# Editing a minibinder against an IrrE N-terminal-like domain-containing protein

The surface covered by this binder was a broad, largely helical face of an IrrE N-terminal-like domain-containing protein, where leucine, valine and aromatic side chains lay among charged ones. The binder was a 63-residue miniprotein with four helices.

Target sequence, possibly one domain of the full protein: MTTPVDRLLLDFADTIGVTIEYTRMPSEHDGIYDHDARRIRLRRGMSARHHRSVLAHELGHAAFGDEPTRFGPVRAKQERRAEEWAALRLIDLDDYRHLESVHSGHPGAIAVDLDVMRSTVIAFQGLLERLGDAVYVRPRMGAGMWDRREGVA

Starting binder: MPTISEKYGLDYPKVFDFLKALEQAVPNVDKDKIRATLRKFFEENGLDLSEVDRVMRDVLGFD

The predicted pose of the binder on its target:
């Protein structure tokens, strides 16, 4: 079974009334969440790391109550927030902070040490950057943003 | 290739503190509790409270 994270994910599924089924999946899908049925279907035979990633992503859809949509902007929003929710569940924040320093932010190296998918780290980094940009961008242009640094991208 | 911490300097640990509070605040995604957590973070850090709903919508993905 099971790392502590695996138990956390399974306990959350039970808490919100979501069932998990392992079945043959179309070639382009590792997992799918059906909100009407409150059911996650997962591809059989994934590695433990890949399985945690897919399960956490589908649980993100469940946590937000995502329903199918063909409207691209809404679909993209659903996918982004589900993946970011998964990243928050899978990544220990204190470990990430340490490993970001150790690996100079390289997501592949960080992912290996956290035992998560590279895409999970990329999603986590994207959330951190968007939050930082929204929170710490100065309200007035030129007010200290560039006063201590030159050439920062 | 600056790290995210290098990009934001001394303010970056505060974003981590907020995410820790958010991660612990609700087992389900509860919009009102998340907004309250974000508002508290803004108050504690002297940030513009009028921006809370924009961050909820544009960063965290709530309608």
């Amino acid at each position: 079974m099971t790392t502590p994270v695996d138990r956390l994910l399974l306990d959350f599924a039970d808490t919100i009334g979501v069932t998990i089924e392992y079945t043959r999946m179309p070639s382009e899908h590792d997992g799918i969440y059906d909100h009407d049925a409150r059911r996650i279907r997962l591809r059989r035979g994934m590695s433990a790391r890949h399985h945690r990633s897919v399960l956490a992503h589908e649980l993100g859809h469940a946590a937000f109550g995502d329903e199918p949509t063909r409207f691209g902007p809404v679909r993209a929003k659903q996918e982004r927030r589900a993946e970011e929710w998964a990243a928050l569940r899978l990544i220990d924040l204190d470990d990430y902070r340490h490993l970001e320093s150790v690996h100079s932010g390289h997501p592949g190296a960080i992912a290996v040490d956290l035992d998560v998918m590279r895409s999970t780290v990329i999603a986590f980094q994207g959330l951190l950057e968007r939050l930082g940009d929204a929170v710490y961008v100065r309200p007035r242009m030129g007010a200290g943003m560039w006063d201590r640094r030159e050439g920062v991208a | 290739m600056p790290t995210i911490s290098e990009k934001y300097g001394l303010d970056y640990p505060k974003v981590f503190d907020f995410l820790k509070a958010l991660e612990q605040a609700v087992p389900n995604v509860d919009k009102d509790k998340i907004r309250a957590t974000l508002r508290k973070f803004f108050e504690e850090n002297g940030l513009d409270l009028s921006e809370v709903d924009r961050v909820m919508r544009d960063v965290l993905g709530f309608d």

Each round tested an edit on the working design, the best one found up to that point. All structures and outcomes were computed, and none was confirmed by experiment.

## Round 1: Lys14His

Lys14His, in the binder's second helix, brought a large predicted loss. The lysine had rested against target Tyr136, whereas the histidine variant could not be placed on the target with confidence. That left no reliable contacts to explain the loss, and the starting sequence remained the working design.

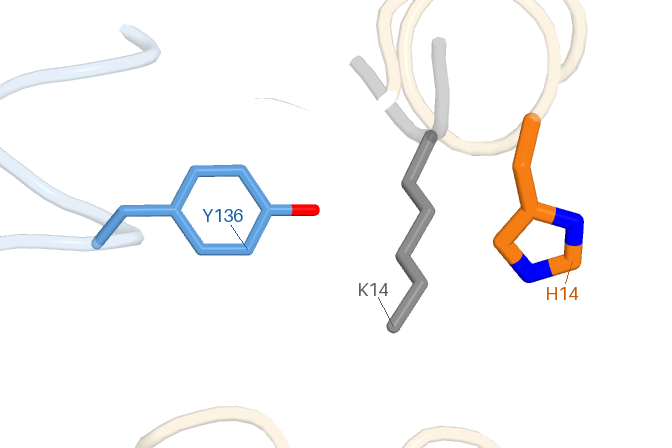
Lys14His beside target Tyr136, with the variant overlaid on the earlier pose, the old side chain gray, the new one orange and the target residue blue. Each close-up shows one of several predicted models, with close polar atoms joined by dashes; some don't hold up in repeat predictions, and the text doesn't count them.

## Round 2: Tyr12Thr

Tyr12Thr, in the loop before the second helix, left the ranking about the same. The tyrosine had hydrogen-bonded to target Glu100, and the shorter threonine found no lasting partner. New contacts elsewhere, with target Leu88 and Arg89, may have compensated. Tyrosine was retained.

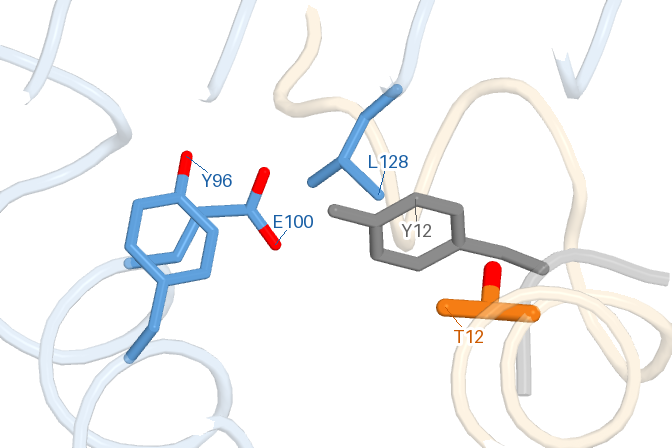
Tyr12Thr with target Tyr96, Glu100 and Leu128.

## Round 3: Pro27Leu

Pro27Leu, at the end of the second helix, produced a large predicted gain. Proline had only grazed target Phe12. Leucine settled against target Trp85, Leu88 and Arg89, and its backbone formed a hydrogen bond with Trp85. Along the same helix, binder Phe18, Leu19 and Leu22 gained contacts with target Val135, Leu88 and Leu131, respectively.

An indole ring, a leucine and the aliphatic stem of an arginine offer a largely nonpolar surface. Leucine reaches farther than proline, and it probably covered this patch while helping the whole helix to seat. The edit entered the working design.

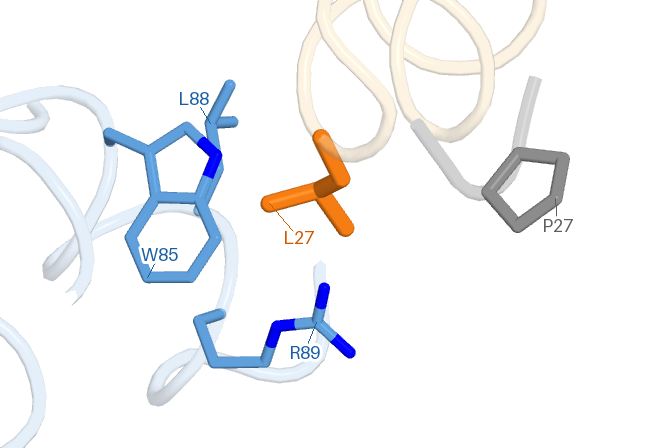
Pro27Leu with target Trp85, Leu88 and Arg89, the old binder overlaid on the new pose.

## Round 4: Glu51Asn

The calculation was essentially indifferent to Glu51Asn, in the fourth helix. Neither residue held a persistent contact with the target, which suggests that the charge mattered little to recognition. The edit was set aside.

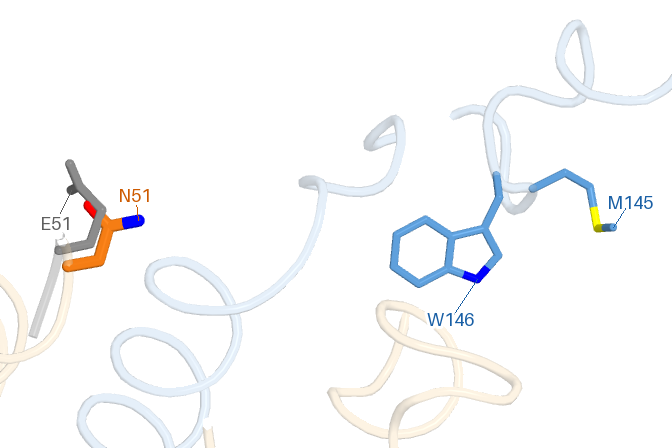
Glu51Asn with target Met145 and Trp146.

## Round 5: Phe41Val

With Phe41Val, in the third helix, the design ranked much as before. The smaller side chain gave up the ring's contact with target Val135. Elsewhere, binder Tyr8 reached target Val137, while binder Phe16 left target Leu93. The ring seemed dispensable, but removing it offered no advantage, so it stayed.

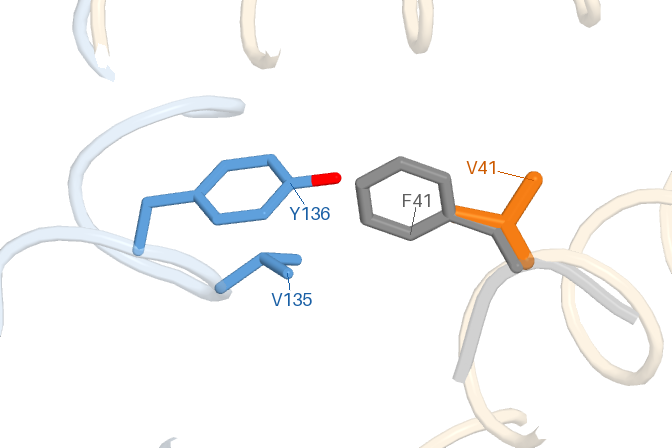
Phe41Val with target Val135 and Tyr136.

## Round 6: Leu60Met

Leu60Met, in the fourth helix, gave neither a predicted gain nor a loss. Leucine had brushed target Arg81 and Leu127, and methionine made similarly faint contact with Phe64, Arg81 and Leu131. A hydrogen bond appeared between binder Arg54 and the backbone of target Ala134, without evident benefit. The edit was not kept.

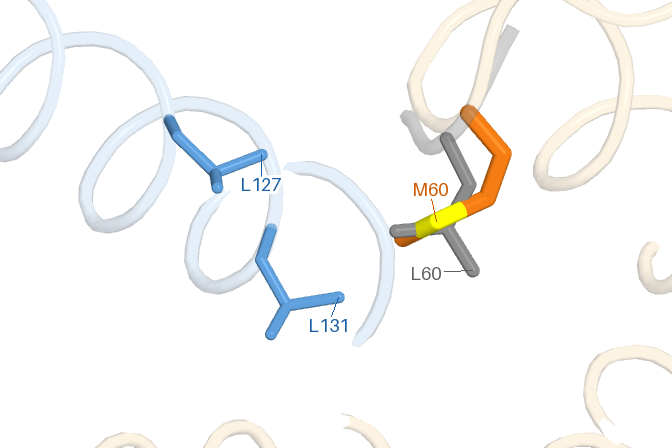
Leu60Met with target Leu127 and Leu131.

## Round 7: Lys14Val

Lys14Val ranked about level with the working design and was not adopted. Valine did not maintain the lysine's contact with target Tyr136. Since both that contact and the positive charge could go at little cost, their removal was unlikely to be the whole explanation for the earlier histidine result.

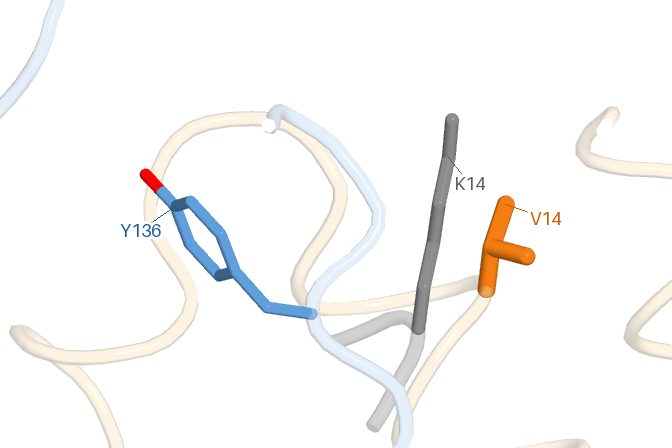
Lys14Val with target Tyr136.

## Round 8: Leu27Phe

Leu27Phe was disfavored by the calculation. Phenylalanine preserved the backbone hydrogen bond to target Trp85 and still lay against Leu88 and Arg89, but it lost the leucine's packing with the tryptophan. Other contacts were rearranged: binder Val26 gained a backbone hydrogen bond to Trp85, while binder Lys7, Val15 and Phe18 lost packing with target Glu129, Gly132 and Val135, respectively.

The patch therefore appeared to select for shape as well as nonpolar character, with a broad, rigid ring fitting less well than a branched chain. Leucine stayed.

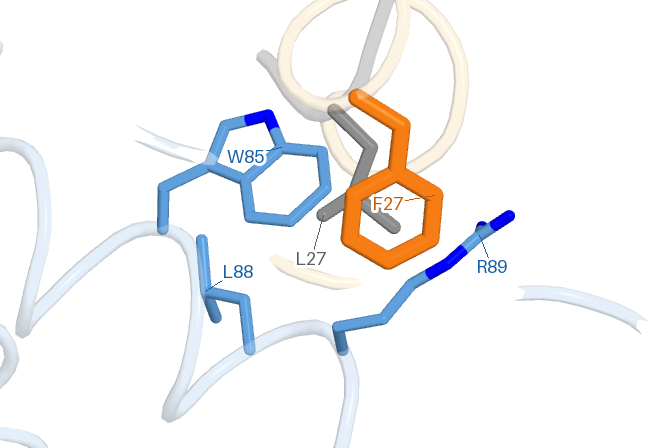
Leu27Phe with target Trp85, Leu88 and Arg89.

## Round 9: Phe42Leu

Phe42Leu, in the third helix, made no appreciable difference to the ranking. Phenylalanine had leaned on target Val135, which leucine scarcely reached. As at the neighboring binder position, close aromatic contact with this valine seemed optional. The working design was unchanged.

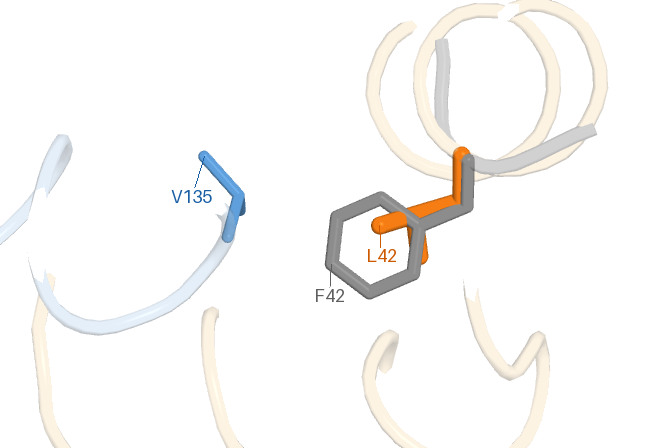
Phe42Leu with target Val135.

## Round 10: Gly61Met

Gly61Met, in the binder's C-terminal tail, was neither favored nor disfavored. Methionine kept the backbone hydrogen bond to target Arg81 and added packing against Lys77, Arg80 and Arg81, while binder Phe42 lost touch with target Val135. Covering flexible, charged side chains may have been worth little, and glycine was retained.

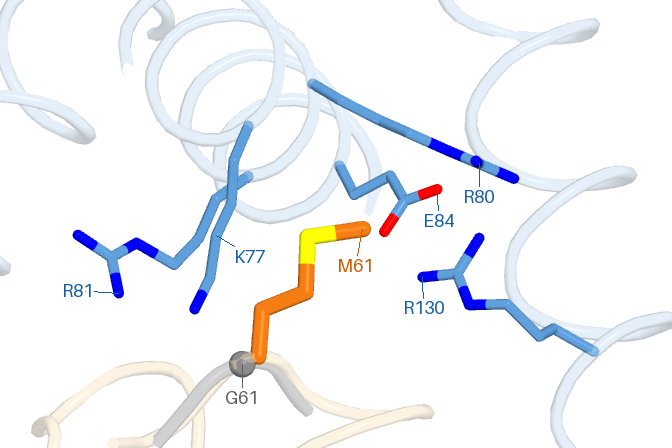
Gly61Met with target Lys77, Arg80, Arg81, Glu84 and Arg130.

## Round 11: Ile4Asn

The ranking held steady after Ile4Asn, in the first helix. Isoleucine had nestled against target Gln125 and Leu128, whereas asparagine hydrogen-bonded to the backbone of Gln125. A polar interaction apparently replaced nonpolar packing at about equal value. The edit was not carried forward.

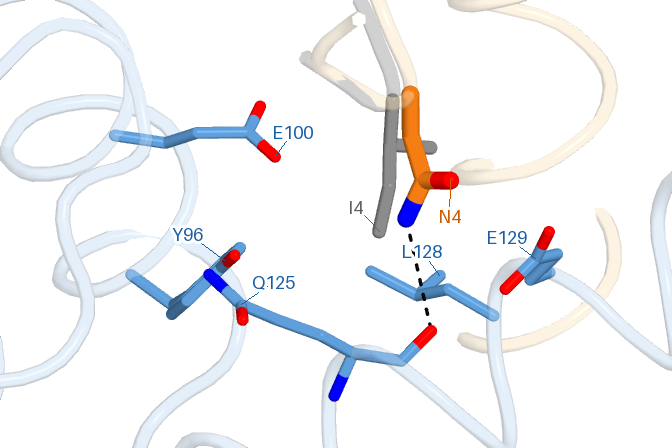
Ile4Asn with target Tyr96, Glu100, Gln125, Leu128 and Glu129.

## Round 12: Phe16Arg

Phe16Arg, in the second helix, ranked better. Phenylalanine had contacted target Leu93, Arg97 and Leu128. Arginine instead placed its positive charge near that of target Arg97, an ordinarily unfavorable arrangement, so the local contacts did not explain the gain.

The binder also shifted on the target. Its Ser5 hydrogen-bonded to target Glu100 through both backbone and side chain, and its Ile4 reached target Glu129. In exchange, binder Lys7 lost its salt bridge and packing with Glu129, and binder Thr3 left target Ser104. The benefit may have come from this reseating of the first helix. Arg16 joined Leu27 in the working design.

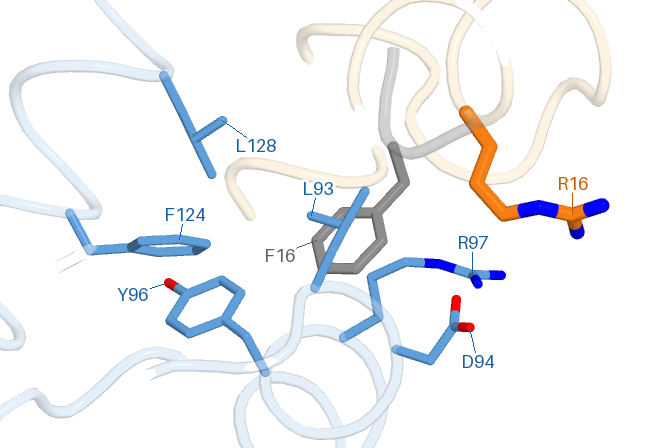
Phe16Arg with target Leu93, Asp94, Tyr96, Arg97, Phe124 and Leu128.

## Round 13: Lys14Met

Lys14Met yielded no clear predicted change. In this working design the lysine had no stable target partner. Methionine reached target Trp146, but binder Val15, Phe18 and Phe41 all lost contact with target Tyr136, perhaps cancelling any benefit. Lysine remained.

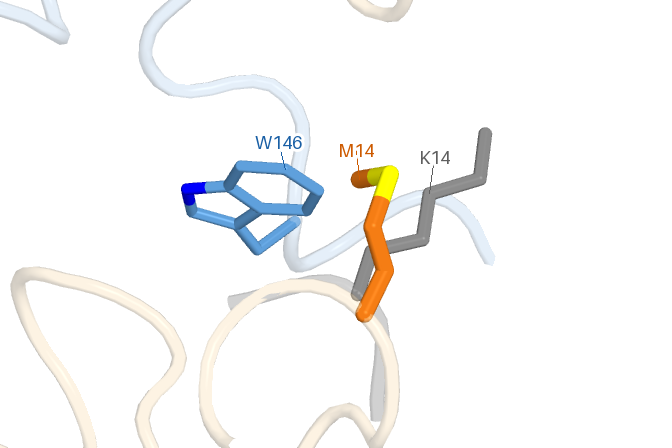
Lys14Met with target Trp146.

## Round 14: Glu51Ala

Glu51Ala came out roughly even with the working design and was dropped. Like glutamate and asparagine, alanine made no lasting target contact. The binder shifted, gaining contacts with target Arg97 and Trp146 and losing some with Val135 and Tyr136, but the ranking again seemed insensitive to this side chain.

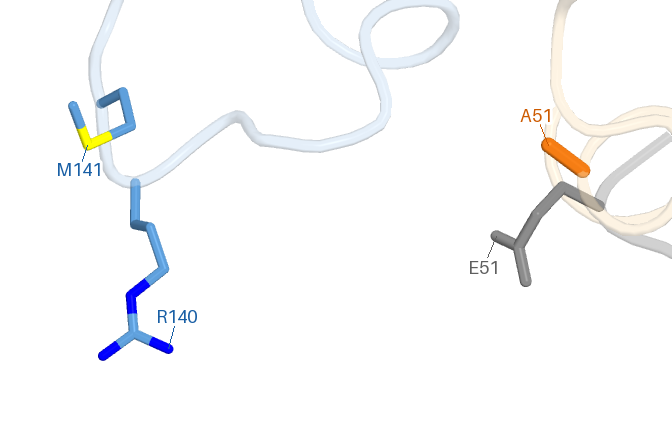
Glu51Ala with target Arg140 and Met141.

## Round 15: Phe62Leu

The calculation showed no real preference for Phe62Leu, in the tail. Both side chains lay against target Phe64, suggesting that an aliphatic group served this contact as well as an aromatic ring. Phenylalanine was kept.

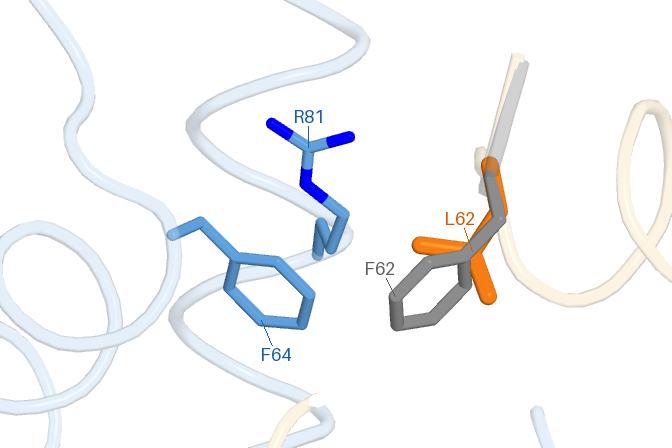
Phe62Leu with target Phe64 and Arg81.

## Round 16: Val29Tyr

Val29Tyr, in the loop after the second helix, ranked far worse. Valine had fitted against target Ala63 and Phe64. Tyrosine contacted target Phe12 and Ala63 and hydrogen-bonded to the Ala63 backbone, but no longer engaged Phe64. The binder moved, its Leu27 losing the backbone hydrogen bond to target Trp85 and its Val55 parting from target Val135.

The bulkier side chain probably disturbed the seating around binder Leu27, at a cost that its own hydrogen bond could not repay. The edit was rejected.

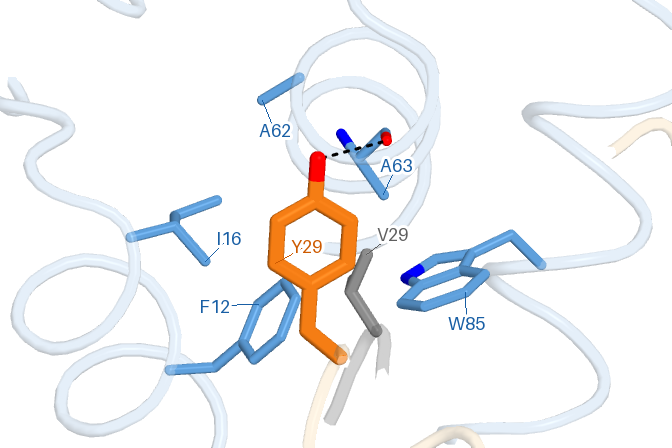
Val29Tyr with target Phe12, Ile16, Ala62, Ala63 and Trp85, the old binder overlaid on the new pose.

## The design with Pro27Leu and Phe16Arg

The best design overall carried Pro27Leu and Phe16Arg. It ranked far better than the starting binder, and its interface was predicted with confidence.

Final binder: MPTISEKYGLDYPKVRDFLKALEQAVLNVDKDKIRATLRKFFEENGLDLSEVDRVMRDVLGFD

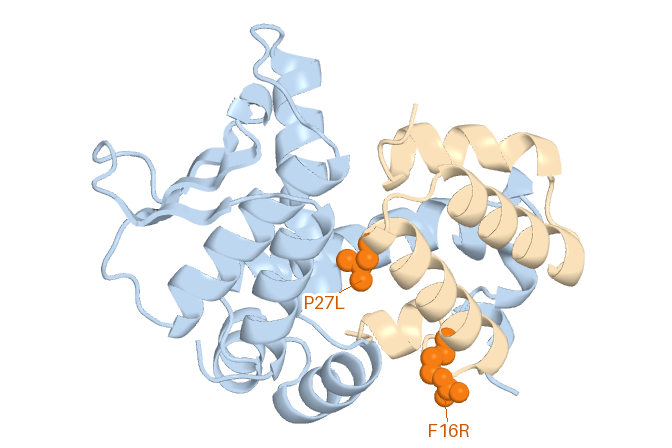
The final complex, with the target pale blue, the binder pale orange and the side chains introduced by Pro27Leu and Phe16Arg as orange spheres.

## What the predictions favored on this target

The clearest preference was for leucine at binder position 27, against target Trp85, Leu88 and Arg89, with a backbone hydrogen bond to the tryptophan. Nearby, a compact valine at position 29 suited target Ala63 and Phe64. Arginine was favored over phenylalanine at position 16, possibly through the overall pose, in which binder Ile4 and Ser5 hydrogen-bonded to target Glu100.

The rest of the modelled interface combined nonpolar packing with salt bridges. Binder Val15, Phe18, Leu19, Leu22 and Val59 covered target Tyr136, Leu93 and Leu131, while binder Asp11, Lys20 and Asp63 paired with target Arg97, Asp94 and Lys77, respectively. These positions were never edited, so their individual worth remained unknown. The substitutions tried at binder positions 4, 12, 41, 42, 51, 60, 61 and 62 were tolerated without gain.

The predictions argued against proline or phenylalanine at binder position 27, tyrosine at 29 and histidine at 14, although valine and methionine were tolerated there. Added contacts alone did not ensure a better ranking. The largest predicted gain came from a side chain that fitted a nonpolar patch while its neighbors along the helix gained contacts too.